Engineer: The target is ribosome maturation protein SDO1 from Encephalitozoon cuniculi: MFTPLNQKKLVNVSIVTLKKFGRRYELAVYPNKLYEYRNGMRTPLSEILQTDTIYRSVSKGEIARQGDLDLFCRTHEEIVREILDCGYEQKSEATRVYEQEKTEREIVQILRNKVTRGGRHLSEASLREAIGKVHNIYVGNSKKQSQEILSKLEKMGFDRVGVRVSVEMSDKVAEFVKQNGEIHDGYVMIRSDCFPRFKDMCEKEKVRYLILRREEPEDEEIC

The starting minibinder is: MRLTPEQYERAMEEFRELNSAAFDVIFAFHEATGGDEYDEDALRFYPGIFRALNAIWSEIKRRAQ

A model of the two together, with the target as the first chain:
Amino acid sequence: MFTPLNQKKLVNVSIVTLKKFGRRYELAVYPNKLYEYRNGMRTPLSEILQTDTIYRSVSKGEIARQGDLDLFCRTHEEIVREILDCGYEQKSEATRVYEQEKTEREIVQILRNKVTRGGRHLSEASLREAIGKVHNIYVGNSKKQSQEILSKLEKMGFDRVGVRVSVEMSDKVAEFVKQNGEIHDGYVMIRSDCFPRFKDMCEKEKVRYLILRREEPEDEEIC
Amino acid sequence: MRLTPEQYERAMEEFRELNSAAFDVIFAFHEATGGDEYDEDALRFYPGIFRALNAIWSEIKRRAQ
């Protein structure tokens, strides 16, 4: 088997592509570094990018024109981070499908325990449909994407699942609950996304609380 | 009957002490039963205590208006 002299392909290059404003924007990254970046590792951009150049096409060596970059109305680094956050890595079709489906499953699992409609938990199919109306899922960052989706679904009339607590009531607790939960006849309901802040506030103020019961979604497939 | 600011402050201090003592009992009981958050007796018992404390809190607030 003979390899022609002029067949010097870039090896160990992953391409991240973002389509926005009717244009294509691409970054050349080291293999597997996009996954590390998206999963919360604090990796410097110099370890992720093979170059800080933004391309129209990495494979053709076409650099993005300044006019096309100006459409973002952001700094160069902010554009790079948006491409890394939202762009699609050019891998084999099978790999792309697998990673996309993995991220979707993770988001669905996170949100099934956090969202209701009309006081009822959603089926997985209904939840996937609702997500699709408000968000385009990208690979990685499942927790971050889930928070964004929750905020958007709440604006559409979906309710968040809450944590039920008995808490030492005070002015501080009452004010927190006014913004982040509800007082019921026998417990305080704290929205699940606000519960870490509730715990921090209680520790700071030396307030005790007891979790009575976390609401568990029940699927219609039980039987 | 409305509370003066001084009476209100005194009532809130007494409430804070009552609230703390009630939670001392709650946590002593919770520890003794193994801390199972799905315990049916706990789910009936703790809401009743909170209901009583919240009624006192609400009455103090109502009278401070």

Analyst: All structures, and all verdicts on whether binding rises, falls or holds, are computed rather than measured.

Engineer: What does the first step, Y8R with Y38K in the binder, do?

Analyst: It gives a slight predicted loss. Y8 in helix 1 grazes target D171, while loop residue Y38 rests against target R213. A lysine there might repel that arginine, but the variant's placement is too uncertain to tell. The starting design remains the baseline.

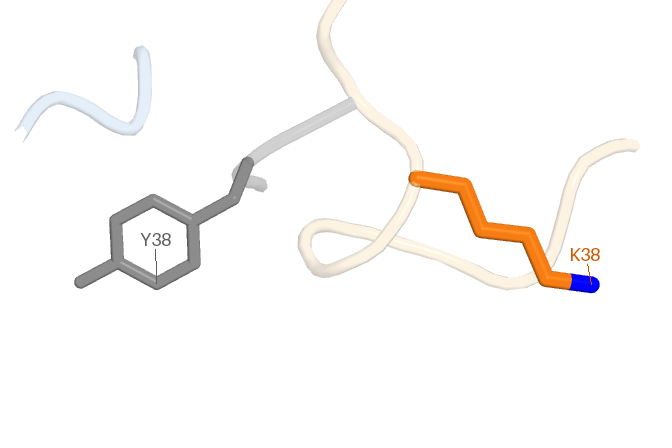
Y38K, with the old binder overlaid on the new pose, the old side chain gray and the new orange; target residues, blue in close-ups, are too distant to appear. The close-ups each come from a single predicted structure, whose polar contacts are dashed; the description keeps to bonds found in a majority of the models.

Engineer: What about L43F and Y46S in helix 2?

Analyst: Predicted affinity is about unchanged. L43 has no stable partner, whereas Y46 lies against target L210 and L212. Without a reliable pose, it is unclear why removing that ring is tolerated. Neither substitution is kept.

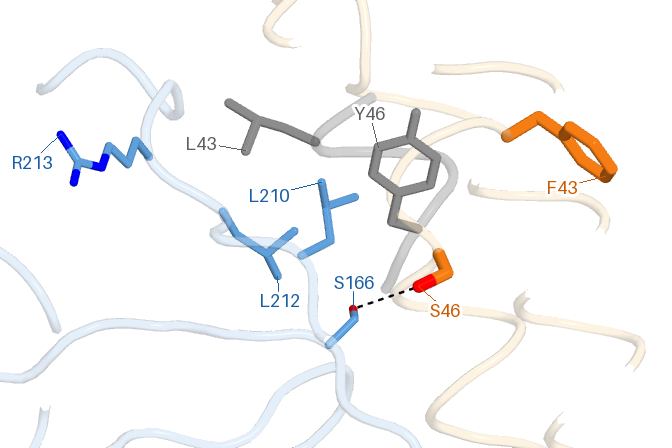
Y46S and L43F with target S166, L210, L212 and R213.

Engineer: And F50L alone?

Analyst: It is expected to reduce affinity. F50 in helix 2 nestles among target V167, M169, G186, Y187 and V188. Leucine probably fills this largely hydrophobic patch less well, though its placement is unresolved.

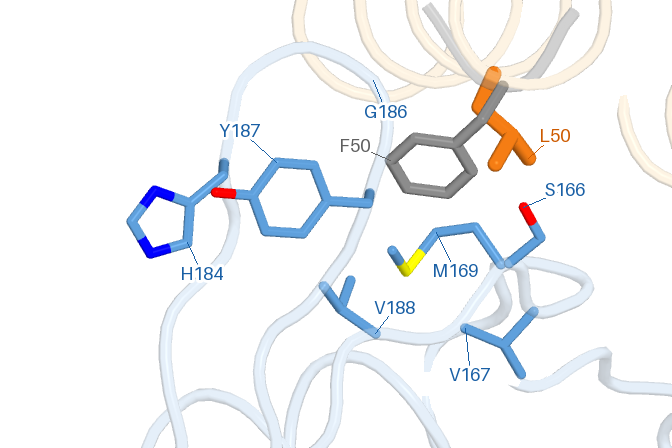
F50L with target V167, M169, G186, Y187 and V188.

Engineer: How do L43V and W57M fare?

Analyst: The modelled interaction gets weaker. W57 in helix 2 covers target M169, S170 and D171. Losing its broad ring is a plausible cause, but the pose is uncertain and L43V may contribute.

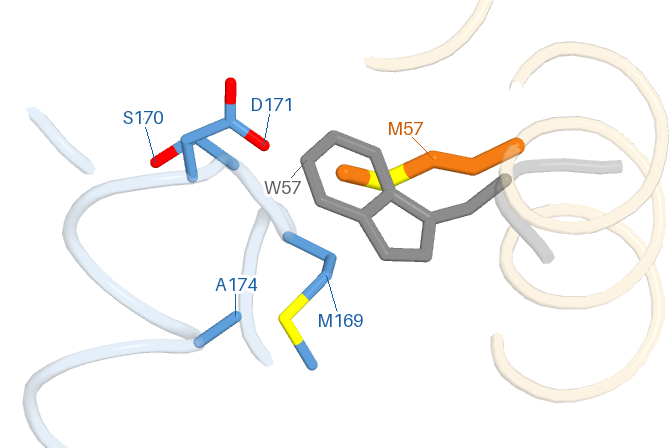
W57M with target M169, S170, D171 and A174.

Engineer: Suppose F23E accompanies F50L?

Analyst: That is a predicted loss. F23 in helix 1 touches target S166, V167, E168 and R208, so glutamate could put like charges together at E168. No dependable pose emerges, however, and F50L is unfavorable by itself.

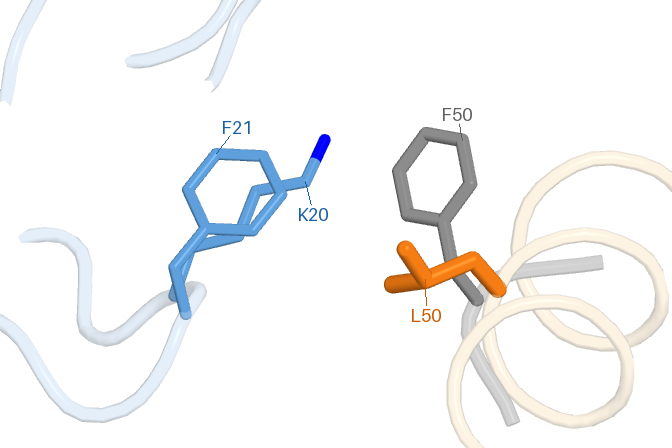
F50L, with the old binder overlaid on the new pose, and target K20 and F21.

Engineer: And S20Y with F50L?

Analyst: This pair is also expected to reduce affinity. S20 in helix 1 makes a backbone hydrogen bond to target R208. Where the tyrosine settles is unclear, but it does not make up for F50L.

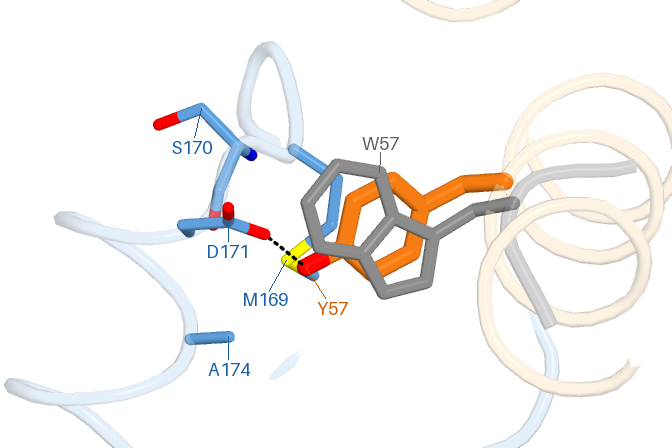
W57Y with target M169, S170, D171 and A174.

Engineer: Taking the step that comes just before that pair, what do D24Y, P47L and W57Y do?

Analyst: Modelled binding stays about level, so the baseline stands. D24Y removes the charge that pairs helix 1 with target R208. In helix 2, P47 touches target G186, and W57Y keeps an aromatic ring. Opposing effects may cancel, but the new contacts are unresolved.

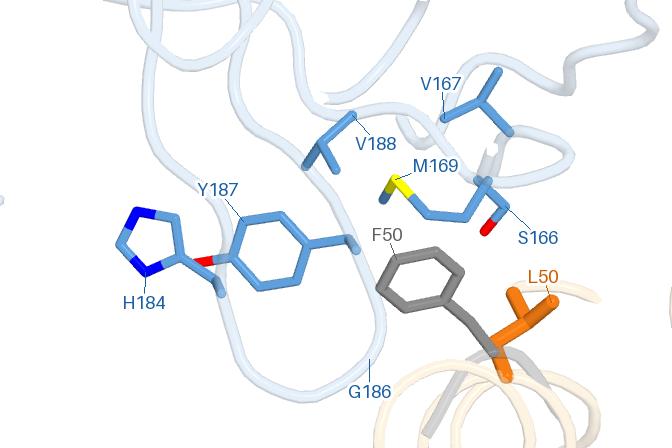
F50L, from the S20Y pairing, with target V167, M169, G186, Y187 and V188.

Engineer: What if W57Y comes with P47Q?

Analyst: The predicted gain is large, and this becomes the baseline. Q47 retains contact with target G186 and reaches L212. Y57 still covers target M169 and S170, adds A174 and hydrogen-bonds to D171, a natural role for a ring bearing a hydroxyl. Replacing proline may also steady the helix. Neither substitution can take sole credit. Binder F23 and Y38 lose contact with target R208 and R213, respectively.

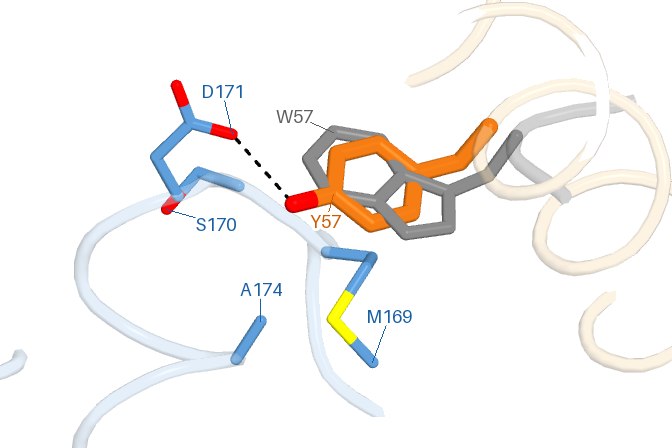
W57Y with target M169, S170, D171 and A174.

Engineer: How about I26G and E37Y?

Analyst: The modelled interaction gets much weaker. Both I26 and G26 only graze target L210, while loop residue 37 loses a marginal contact with target L212. These small changes explain little. Glycine may destabilize helix 1.

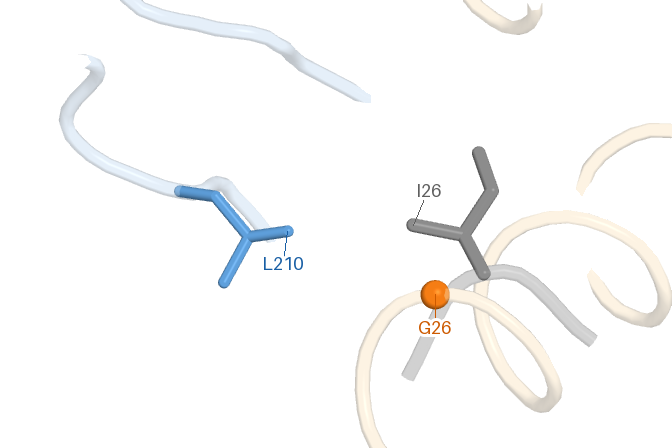
I26G with target L210.

Engineer: What comes of N19Q, F27E and A52V?

Analyst: Expected affinity hardly moves, and none is kept. In helix 1, Q19 preserves asparagine's contact with target E168 and its hydrogen bond to the M169 backbone. E27 gives up target L210 but forms a salt bridge with R208, possibly an even trade. Binder position 52 has no stable partner either way.

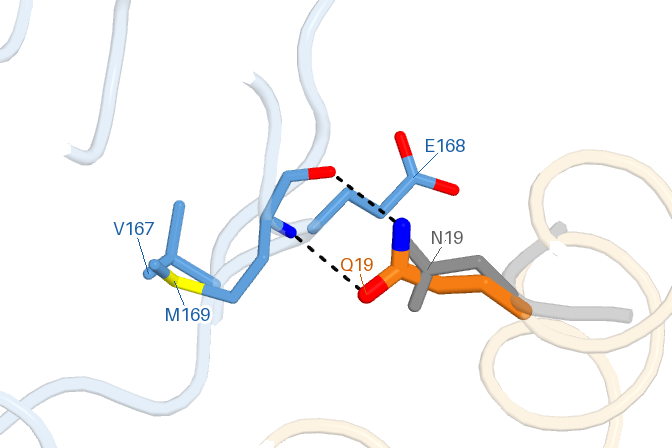
N19Q with target V167, E168 and M169.

Engineer: And Q47E by itself?

Analyst: It is expected to enhance affinity slightly and joins the baseline. E47 stays against target G186 but loses L212. No new salt bridge appears, so the contacts leave the gain unexplained.

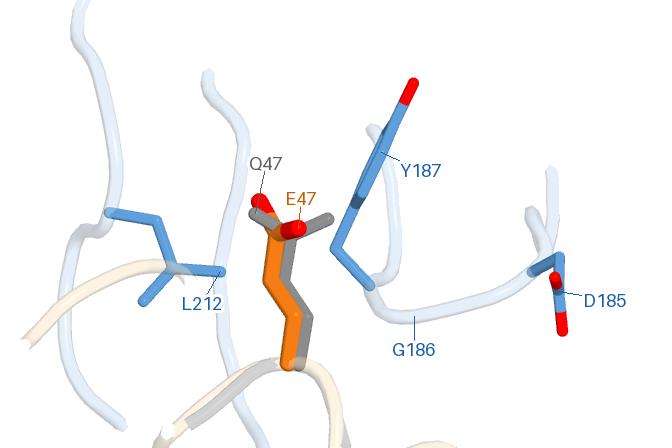
Q47E with target D185, G186, Y187 and L212.

Engineer: What about N19Q and E37T with the reversal E47Q?

Analyst: The modelled interaction gets stronger, and all three carry forward. Q19 and Q47 keep their predecessors' contacts. T37 swaps a glancing contact with target L212 for packing against E215. Nearby, binder D36 gains a salt bridge to target R213, and binder Y38 settles onto target L210 and L212. A better seated loop may be responsible, although E37T is not isolated.

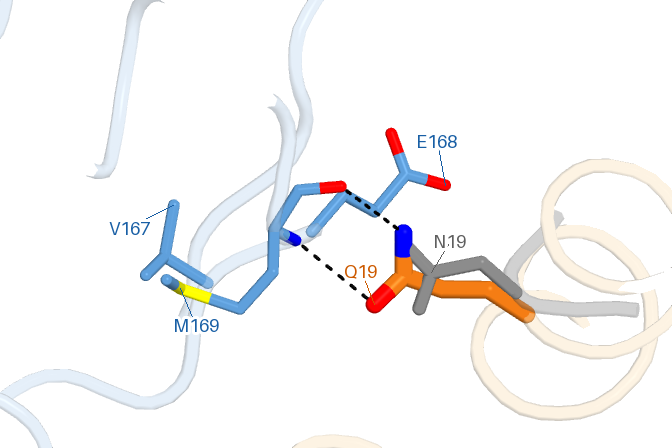
N19Q with target V167, E168 and M169.

Engineer: How do H30M and Q47M compare?

Analyst: They are roughly neutral for predicted binding and are dropped. M30 in helix 1 touches target L210 as histidine does, and M47 adds target Y187 to G186. Losses elsewhere, including binder F27 against target L210, may offset the additions.

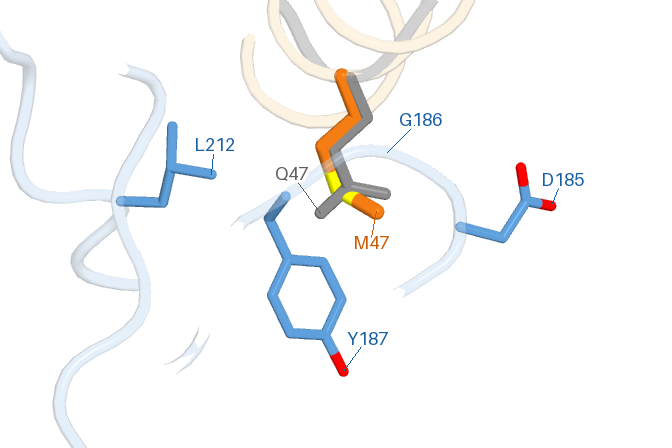
Q47M with target D185, G186, Y187 and L212.

Engineer: And A11L with T37E?

Analyst: A slight predicted loss follows. Binder position 11 makes no lasting contact. E37 leaves target E215 for a salt bridge with R214, but binder D36 loses its bridge and Y38 leaves the target's two leucines. The new charge pair may not repay that rearrangement.

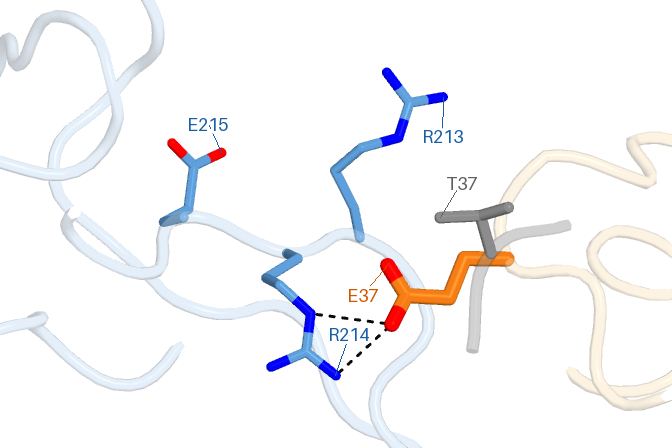
T37E with target R213, R214 and E215.

Engineer: What happens with L43E and F50H?

Analyst: They are expected to reduce affinity sharply. In this baseline L43 touches target L212 and R214; E43 keeps both and hydrogen-bonds to the backbone of R213 and R214. H50 loses target V188. A more polar ring probably suits that patch poorly, in line with the preference for phenylalanine over leucine, though either substitution could contribute.

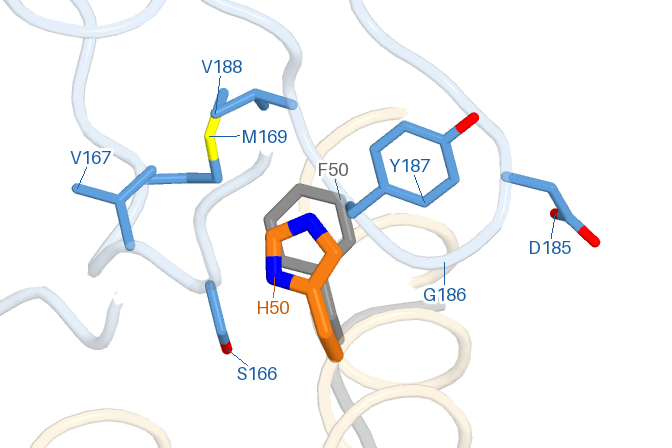
F50H with target M169, G186, Y187 and V188.

Engineer: What of T37F, D39Y and R51Y?

Analyst: The predicted loss is large. F37 loses target E215, although its loop neighbor Y39 goes from grazing E215 to hydrogen-bonding with the target backbone at R214, E215 and E216. In helix 2, Y51 touches target D185 but cannot retain arginine's salt bridge, and binder D36 loses its bridge too. The added hydrogen bonds apparently fail to compensate.

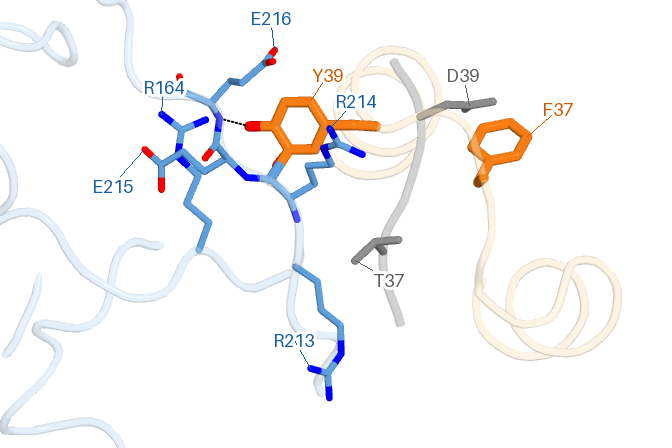
D39Y and T37F with target R213, R214, E215 and E216.

Engineer: And D24S with F27Q?

Analyst: The modelled interaction becomes far weaker. Both new residues hydrogen-bond to target R208, replacing D24's salt bridge and F27's packing against target R208 and L210. With F27E tolerated in an earlier combination, losing both charge pairing and packing at R208 may be what matters.

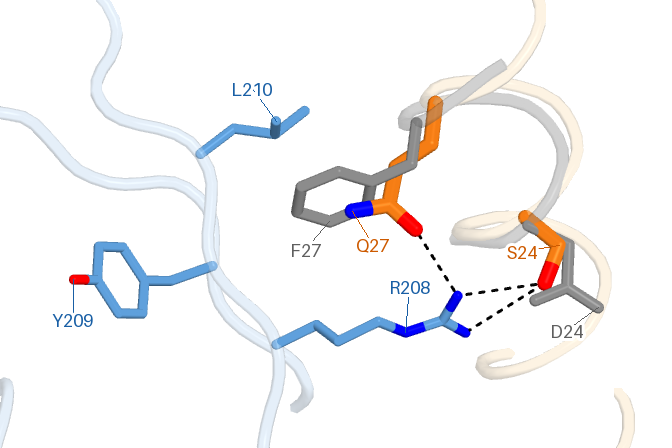
F27Q and D24S with target R208, Y209 and L210.

Engineer: Which design is best overall?

Analyst: The one carrying N19Q, E37T, P47Q and W57Y, a large predicted gain over the start, with a confidently modelled interface: MRLTPEQYERAMEEFRELQSAAFDVIFAFHEATGGDTYDEDALRFYQGIFRALNAIYSEIKRRAQ

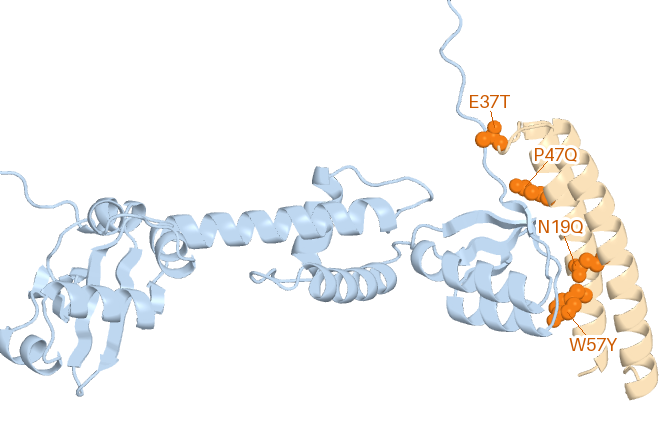
The final complex, with the target pale blue, the binder pale orange and side chains that differ from the start as orange spheres.

Engineer: What does this target want from a binder?

Analyst: The predictions favor aromatic packing bordered by charge pairs. Binder F50 covers the target patch around M169 and V188, binder F23 lies along target S166 to E168, and binder F27, Y38 and Y46 gather at target L210. Binder D24, D36, E40, R51 and K61 pair with target R208, R213, R214, D185 and D171, respectively.

They also favor, in combination, tyrosine at binder position 57, glutamine or glutamate at 47, an amide at 19 and threonine at 37. They argue against leucine at 50 and, less certainly because those substitutions come in groups, against histidine at 50, glycine at 26, methionine at 57, losing R51's charge, or replacing both D24 and F27 with neutral polar residues.